Researcher: The target is the minor tail protein from Mycobacteriaceae, possibly just one domain of it: MSLDETYVATRRQLRGVAESLIAGPQYRATGTIRLAVRPDGFAGVAVPLAVHGTQLVWPDGAAALAGPVGALADAAGVAPGPPEGVYDVVDPLPVDAALDVDATVADWLYRSHYAGGHAIKTVLPEAHPVLWPEHFDVAATEDEVNYGVSAGDDYHPTPYAYVGPWTERTGPFWNAPFGAVRPLDAAHDVDELAAQITEFFQQGRREL

The starting binder is a nanobody, numbered sequentially along its chain: EVQLVESGGGLVQAGGSLRLSCVASGIDIGDDIMAWYRQPPGNERDWVATIWDDFLDYADSVKGRFTVSRDNAKNTLYLQMNSLEPEDTATYYCWDFVNFIWGQGTLVTVSS

A model of the two together, with the target as the first chain:
Amino acid sequence: MSLDETYVATRRQLRGVAESLIAGPQYRATGTIRLAVRPDGFAGVAVPLAVHGTQLVWPDGAAALAGPVGALADAAGVAPGPPEGVYDVVDPLPVDAALDVDATVADWLYRSHYAGGHAIKTVLPEAHPVLWPEHFDVAATEDEVNYGVSAGDDYHPTPYAYVGPWTERTGPFWNAPFGAVRPLDAAHDVDELAAQITEFFQQGRREL
Amino acid sequence: EVQLVESGGGLVQAGGSLRLSCVASGIDIGDDIMAWYRQPPGNERDWVATIWDDFLDYADSVKGRFTVSRDNAKNTLYLQMNSLEPEDTATYYCWDFVNFIWGQGTLVTVSS
């Protein structure tokens, strides 16, 4: 199985966990779907739940991101399911799905998200980077331009940084339908990724 | 060892104000995602407010009345509670999302 296929499978599982085990329960309890990036995972901002490595963690315990989603939800004491009525839910994680998160590619995903959040704070110091469950990207908006890092999607299956102005741009920097993108490399550590994303965002600001 | 210690709770009449403190030791909370929760008598813990860098978010029931802040020099998280209502009666806890720890709690009683 290729690295990309393993990554996509893990990405879909982690997005499903983020949406159905954290964001959905958080939304029902508090009204927010916002998540936060962490060095080795991601967390709720209004519920004490996080992904750390290959585990879901809470104050009194942890459980592996392996086996049936319903069993994981029971262990964590949460009612699984996406946030309803906020966005069109696509490909929700079924409760009978069996998780099998790959630690290596999950680490690549976490490093990419975390580096993205750092780069956003560096370039846009007044912005508040948010991890969104719908598209599984860490992002912020300033002056009608989106800056972010996606975990991957139908456009590009692995992590990429983007600069997305709301008004269309032309020129060699603007290499995607929605703006500019830069794929991120699994071989780079978090500091290397943060530097590359920061430079890419700075170039995007110059090219506006 | 990491500890969070809440203080500032007490008995207050409806319409009054209180300021809660959460003092951390063993960690620097300056960049951590931190939150306030409360547990009304006989009920589960409810989220109150989160502070995340400069980002502040509040439960609808307290929005406009409560303010979360922090003082990095004192390694302390605050909750300013204004226009208190009897429904605000609870034990208030701070929570650190980085270290996964609760404080011991401080009791707020709002009399009618």
């Amino acid at each position: 199985m290729s690295l990309d296929e393993t990554y996509v499978a893990t990405r879909r599982q982690l997005r499903g966990v983020a949406e159905s085990l954290i964001a959905g329960p958080q939304y029902r309890a508090t009204g927010t779907i916002r998540l936060a990036v962490r060095p080795d995972g991601f967390a709720g901002v209004a519920v004490p739940l996080a992904v750390h490595g290959t585990q879901l963690v809470w104050p009194d315990g942890a459980a592996a991101l392996a086996g049936p989603v319903g069993a994981l939800a029971d262990a964590a004491g949460v009612a699984p399911g996406p946030p309803e009525g906020v966005y069109d839910v696509v490909d929700p994680l079924p409760v009978d799905a069996a998780l099998d998160v790959d630690a290596t590619v999950a680490d690549w995903l976490y490093r990419s998200h975390y580096a993205g959040g750092h780069a956003i704070k560096t370039v846009l110091p007044e912005a508040h980077p948010v991890l969104w469950p719908e598209h599984f990207d860490v992002a912020a908006t300033e002056d009608e331009v989106n800056y972010g890092v996606s975990a991957g999607d139908d456009y590009h299956p692995t992590p990429y940084a983007y600069v997305g102005p709301w008004t269309e741009r032309t020129g060699p920097f603007w290499n995607a339908p929605f703006g500019a993108v830069r794929p991120l490399d699994a071989a780079h550590d978090v500091d290397e990724l943060a530097a590359q994303i920061t430079e890419f965002f700075q170039q995007g600001r110059r090219e506006l | 060892e990491v500890q969070l210690v809440e203080s500032g709770g007490g008995l207050v009449q409806a319409g009054g104000s209180l300021r809660l403190s959460c003092v951390a030791s063993g960690i620097d909370i300056g960049d951590d995602i931190m939150a306030w929760y409360r547990q009304p008598p006989g009920n589960e813990r409810d989220w109150v407010a989160t502070i995340w860098d400069d980002f502040l978010d509040y439960a609808d029931s307290v929005k406009g009345r409560f303010t979360v802040s922090r003082d990095n020099a004192k390694n302390t998280l605050y909750l300013q509670m204004n226009s208190l209502e009897p429904e605000d009666t609870a034990t208030y806890y701070c929570w650190d999302f980085v270290n996964f720890i609760w404080g011991q709690g401080t009791l707020v009683t709002v009399s009618s």

Modeller: All the structures and binding effects we discuss are predicted by computation, not measured in a laboratory.

Researcher: The first variant is Asp54Asn, in the binder's CDR2, where the aspartate only grazes the target's His128. Which way does predicted binding move, if at all?

Modeller: There is no real change, so the starting sequence remains the working design. Asn54 makes no lasting contact. Elsewhere, the binder's Phe100 gains packing on the target's Pro48, while its Asp57 loses a salt bridge to the target's Arg34. Position 54 seems too peripheral for its charge to matter much.

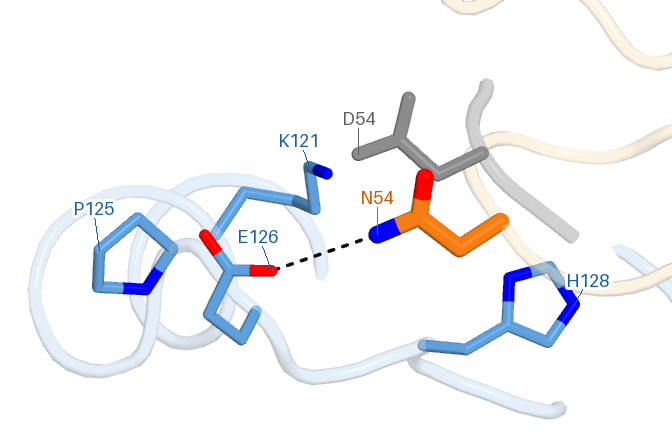
Asp54Asn near the target's Lys121 and His128, with the old side chain gray, the new one orange and target residues blue. Only one of the repeated predictions is pictured each time, with dashes for its possible hydrogen bonds; a bond that most other predictions lack is treated as absent in the text.

Researcher: Also in CDR2, Thr50 packs against the target's Val45 and hydrogen-bonds to its backbone. Does Thr50Trp strengthen predicted binding?

Modeller: No, it gets weaker, and the variant has no reliable docked position. Tryptophan probably cannot fit where the small threonine sits, or reproduce its hydrogen bond.

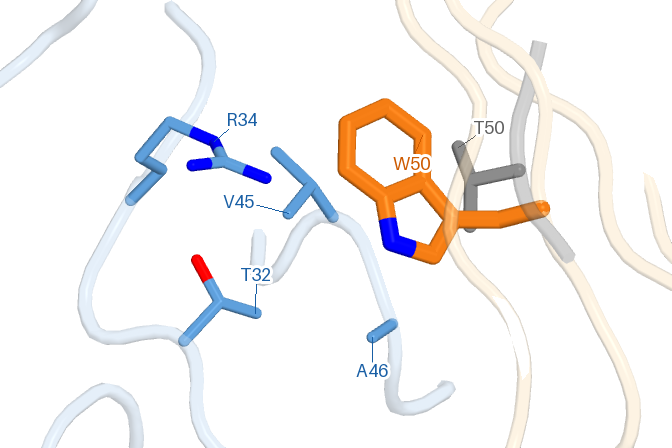
Thr50Trp with the target's Thr32, Arg34, Val45 and Ala46.

Researcher: The binder's Asp53, in the same loop, forms a salt bridge with the target's Lys121. Would Asp53Val be expected to bind less well than the working design?

Modeller: Yes, less well, and the prediction cannot place the binder with confidence. Valine offers neither a charge nor a hydrogen-bonding side chain, so the likely cost is the lost polar pairing.

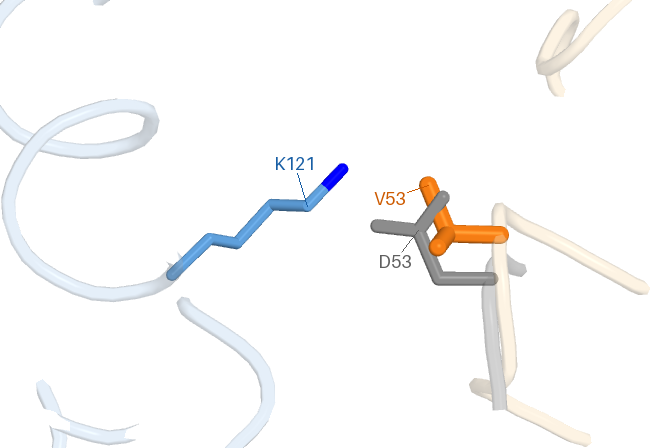
Asp53Val beside the target's Lys121.

Researcher: In CDR3, Phe97 lies along the target's loop from Gly44 to Val47. Is the computed effect of Phe97Trp on affinity positive, negative or null?

Modeller: Negative. No dependable arrangement of the complex emerges. Both side chains are aromatic, but the larger indole may not lie against this loop as a phenyl ring does.

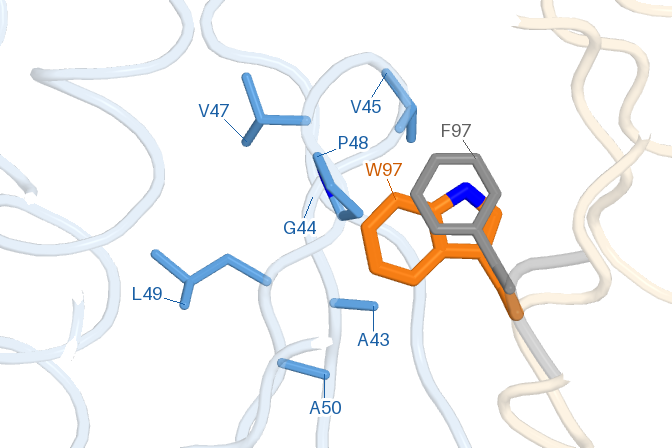
Phe97Trp with the target's stretch from Ala43 to Ala50.

Researcher: Trp95, also in CDR3, rests on the target's Pro48 and Pro59. Would Trp95Met be predicted to lose grip?

Modeller: No, its grip tightens greatly, and it becomes the working design. Yet Met95 only brushes the two prolines. The binder's Phe100 gains packing on the target's Pro48, while its Trp102 loses that contact. The binder's Tyr37 also loses a hydrogen bond to the target's Val47 backbone, and its Asp57 loses the salt bridge to Arg34. These contacts don't explain so large a gain, though a slimmer, flexible side chain may let CDR3 settle more comfortably.

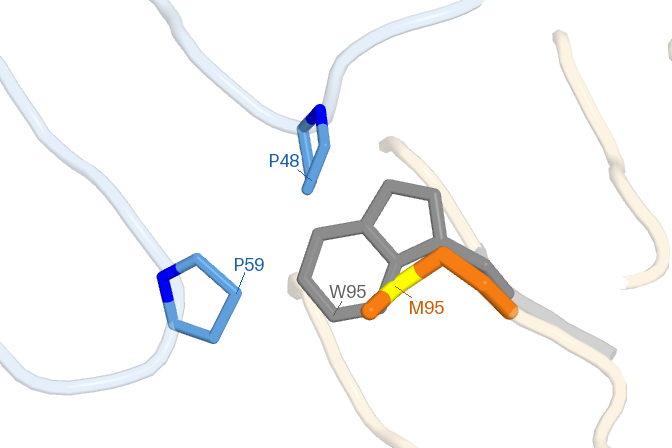
Trp95Met next to the target's Pro48 and Pro59.

Researcher: With Met95 in place, consider Ile33Val in CDR1. The isoleucine packs on the target's Val45. What is the predicted direction?

Modeller: Downward: binding deteriorates. Val33 no longer packs on Val45 and only skims the target's Ala36. The backbone of the binder's Phe97 also loses a hydrogen bond to the target's Arg38. Valine is probably too short to reach across this gap.

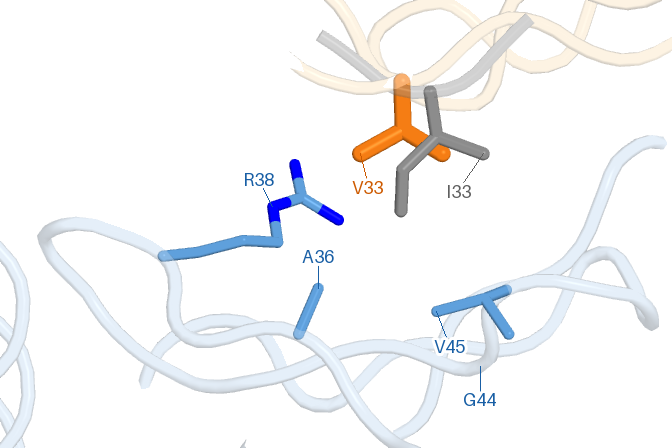
Ile33Val among the target's Ala36, Arg38, Gly44 and Val45.

Researcher: Phe100 in CDR3 now covers the target's Pro48, Leu49, Ala50, Val57, Trp58 and Pro59. Does Phe100Tyr strengthen binding in the model?

Modeller: No, it becomes much weaker. Tyr100 keeps only Ala50 and Val57 from that patch. The binder's Ile33 picks up the target's Ala36, but the Phe97 backbone loses its bond to Arg38. The patch is largely nonpolar, and a hydroxyl is costly to bury without a partner, so it may push the ring out of place.

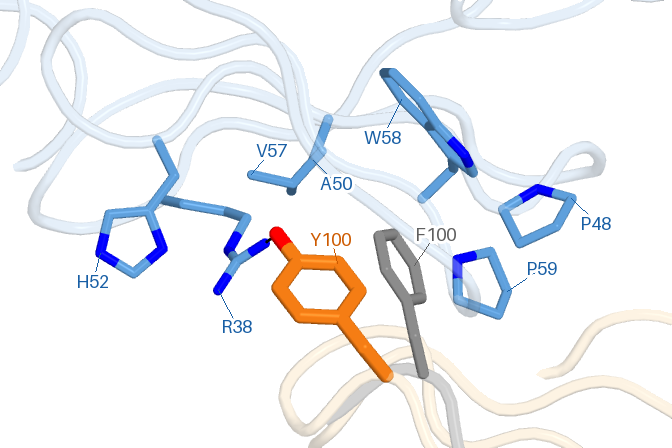
Phe100Tyr with the target's Pro48, Ala50, Val57, Trp58 and Pro59.

Researcher: Back in CDR2, Phe55 packs against the target's Arg34 and His128. Would Phe55Asp be expected to bind less well than the working design?

Modeller: Yes, far less well. Asp55 hardly reaches either residue. Among other changes, the binder's Asp57 regains its salt bridge to Arg34, and its Asp54 packs on His128 while its Trp52 comes away. A nearby arginine does not guarantee that an acid will suit: the ring's broad nonpolar surface is probably worth more here.

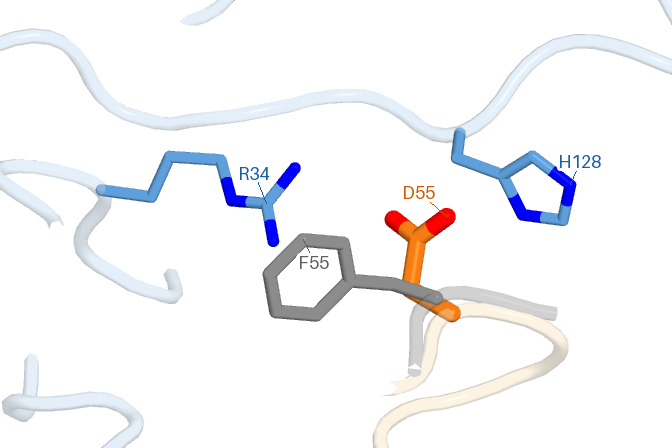
Phe55Asp beside the target's Arg34 and His128.

Researcher: Phe100Val puts a small hydrophobic residue where the CDR3 ring spans the target's Pro48 to Ala50 and Val57 to Pro59. Is the predicted effect positive, negative or null?

Modeller: Strongly negative, with no trustworthy binding position. Being nonpolar appears insufficient, since valine lacks the reach to cover both stretches.

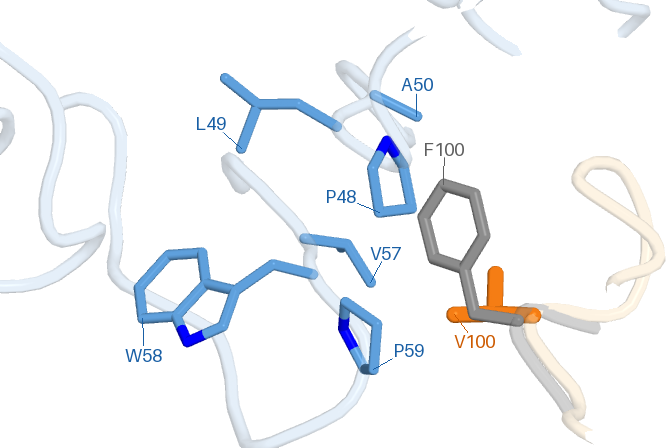
Phe100Val laid onto the earlier design's pose, with the target's Pro48 to Ala50 and Val57 to Pro59.

Researcher: Ile33Leu rearranges the branching of the CDR1 side chain that touches the target's Val45. Would the modelled grip loosen?

Modeller: No, it stays about the same, and the working design keeps Ile33. Leucine still packs on Val45, and the binder's Thr50 gains packing there too. Reach seems to matter more than the position of the branch.

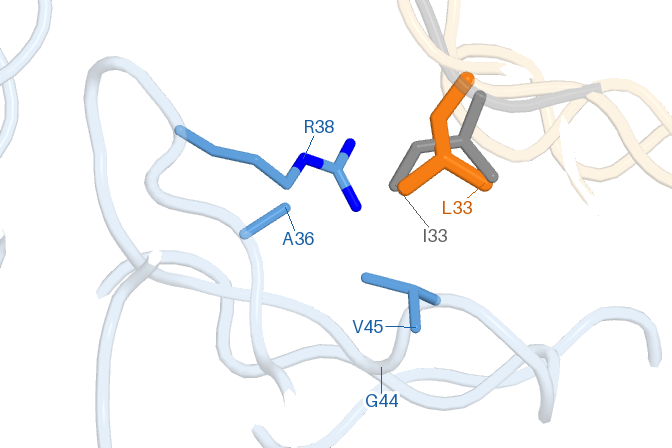
Ile33Leu with the target's Ala36, Arg38, Gly44 and Val45.

Researcher: Ile33Gln puts a polar amide in place of that same hydrophobic contact with Val45. Which way does predicted binding go?

Modeller: Upward: binding improves, and Gln33 joins Met95 in the working design. The glutamine packs against the target's Arg38 and hydrogen-bonds both to it and to the Gly44 backbone. The binder shifts as well. Its Trp47 gains the target's Thr32 and Val45, and its Thr50 gains Val45, while its Trp52 leaves His128 and its Phe55 leaves both Arg34 and His128. An amide can donate and accept hydrogen bonds, so it probably satisfies polar groups that the aliphatic residues could not.

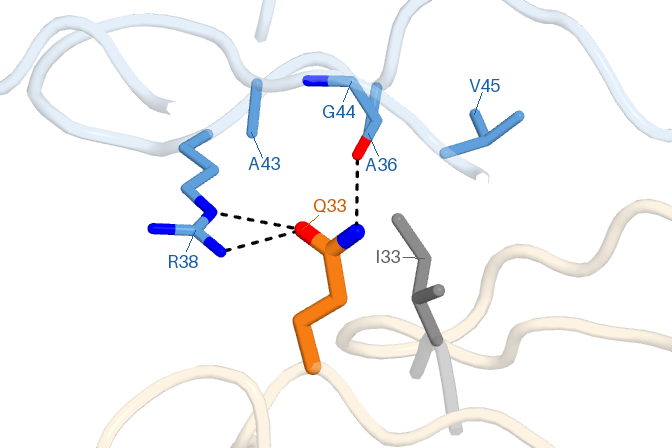
Ile33Gln with the target's Ala36, Arg38, Ala43, Gly44 and Val45.

Researcher: Val98, in CDR3, has no stable contact with the target. Does Val98Asp strengthen predicted binding?

Modeller: Yes, it does, and this replacement is carried forward too. Asp98 forms a salt bridge with the target's Arg38. The binder's Trp47 also gains a hydrogen bond to the target's Val45 backbone, and its Phe97 gains packing on Val45. The likely advantage is that an idle position acquires a charged partner without giving up a contact of its own.

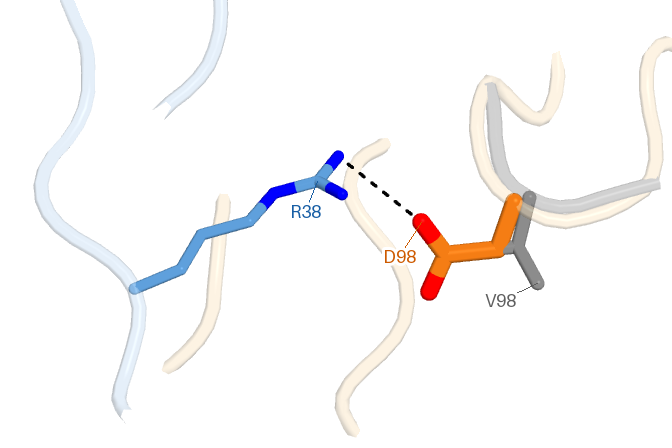
Val98Asp beside the target's Arg38.

Researcher: In this working design, the binder's Phe100 sits on the target's Pro48, Trp58 and Pro59. Would Phe100Leu be expected to bind less well?

Modeller: Yes, by a wide margin. Leu100 touches Val57 and Trp58 but neither proline. The binder's Met95 and Trp102 gain packing on Pro59, but its Gln33 loses packing on Arg38, and its Trp47 loses the Thr32 contact and the bond to Val45. Taken with tyrosine and valine, this suggests that the patch needs a flat, wholly nonpolar ring, a shape that packs well against prolines.

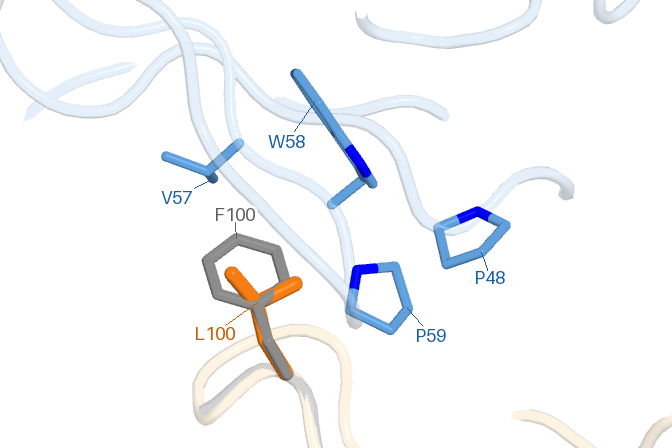
Phe100Leu, with the old binder laid onto the new pose, near the target's Pro48, Val57, Trp58 and Pro59.

Researcher: The binder's Phe55 now nestles among the target's Val37, Tyr114, Gly117, His118, Lys121 and Pro129. Is the computed effect of Phe55Tyr positive, negative or null?

Modeller: Negative, and heavily so. Tyr55 keeps Lys121 and Pro129 and meets the target's Ala127 and His128, but loses Val37 and the helix residues Tyr114, Gly117 and His118. The pocket may have no room for a hydroxyl. As with aspartate, a more polar side chain is a poor substitute here.

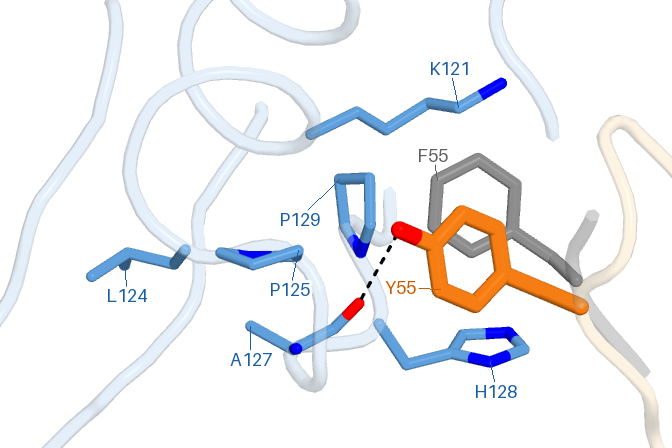
Phe55Tyr, with the old binder laid onto the new pose, near the target's Lys121, Ala127, His128 and Pro129.

Researcher: Phe97 in CDR3 now runs along the target's Val45, Ala46, Val47 and Pro48. Would Phe97Tyr lose grip in the prediction?

Modeller: Yes, its grip loosens sharply. The binder shifts, and Tyr97 leaves that loop, making only glancing contact with the target's Arg38. The ring's snug, nonpolar seat probably cannot take an extra polar group.

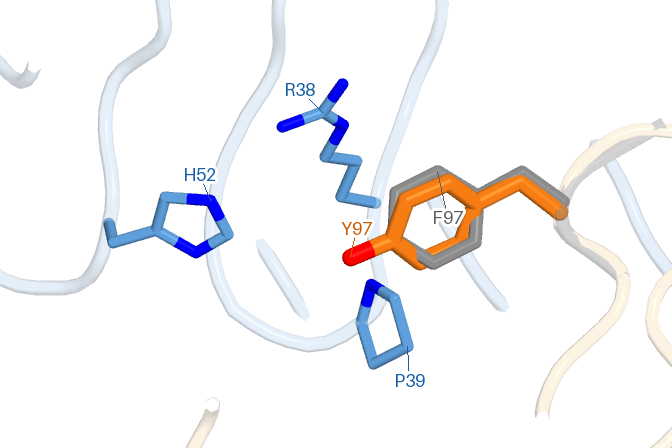
Phe97Tyr, with the old binder laid onto the new pose, near the target's Arg38, Pro39 and His52.

Researcher: Phe97Val puts a smaller side chain against the same target stretch, Val45 to Pro48. What direction is predicted?

Modeller: Steeply downward. The binder adopts a different pose, with Val97 against the target's Arg38. Since tryptophan, tyrosine and valine all fare worse, the loop seems to select for phenylalanine's size and shape as well as its hydrophobicity.

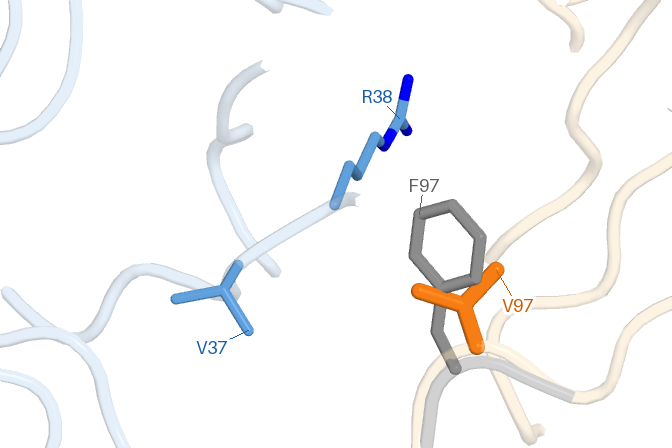
Phe97Val, with the old binder laid onto the new pose, near the target's Val37 and Arg38.

Researcher: Thr50 in CDR2 still packs on the target's Val45 and bonds to its backbone. Does Thr50Lys strengthen modelled binding?

Modeller: No, it gets far weaker, and the prediction settles on no convincing complex. Lysine would bring a long, charged chain against a nonpolar residue. Like the tryptophan result, this points to a tight space suited to a small hydrogen-bonding side chain.

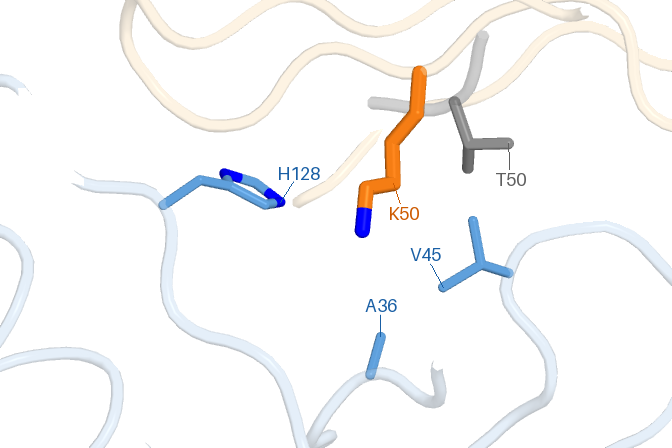
Thr50Lys with the target's Ala36, Val45 and His128.

Researcher: Gln33 in CDR1 packs on the target's Arg38 and hydrogen-bonds to it and to the Gly44 backbone. Would Gln33Glu be expected to bind less well than the working design?

Modeller: Yes, much less well, and its placement on the target is uncertain. Glutamate has nearly the same shape and could attract arginine, but it cannot donate a hydrogen bond to a backbone carbonyl. It may also repel the binder's Asp98, which already pairs with Arg38. Either reason is an inference.

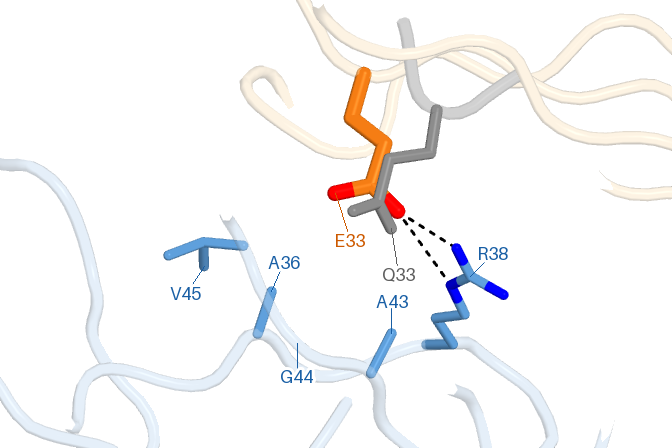
Gln33Glu with the target's Ala36, Arg38, Ala43, Gly44 and Val45.

Researcher: Which design comes out best overall?

Modeller: The one carrying Ile33Gln, Trp95Met and Val98Asp. It is predicted to bind far better than the start, with a confidently modelled interface. Its sequence is: EVQLVESGGGLVQAGGSLRLSCVASGIDIGDDQMAWYRQPPGNERDWVATIWDDFLDYADSVKGRFTVSRDNAKNTLYLQMNSLEPEDTATYYCMDFDNFIWGQGTLVTVSS

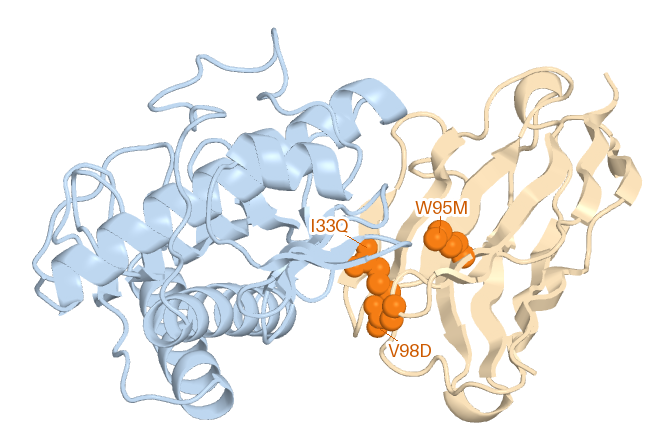
The whole final complex, with the target pale blue, the binder pale orange and the side chains that differ from the start as orange spheres.

Researcher: So what does this target want from a binder?

Modeller: The predictions favor phenylalanine at three binder positions: 97 along the target's Val45 to Pro48, 100 on its Pro48, Trp58 and Pro59, and 55 in the pocket by its Tyr114, His118 and Pro129. Beside the target's Pro48, they prefer methionine to tryptophan at binder position 95.

They also favor well-placed polar groups. The target's Arg38 takes a neutral amide from binder position 33 and an acid from position 98. The target's Val45 backbone suits the binder's small Thr50, and its Tyr114 and His118 hydrogen-bond to the binder's Asp53 in the final model. The binder's Tyr37, Trp47, Trp52 and Asp57 add support, though none was varied.

The things to avoid are added hydroxyls or smaller side chains at the three phenylalanines, a larger ring at 97, bulk or positive charge at 50, a nonpolar residue at 53, and a short or acidic side chain at 33.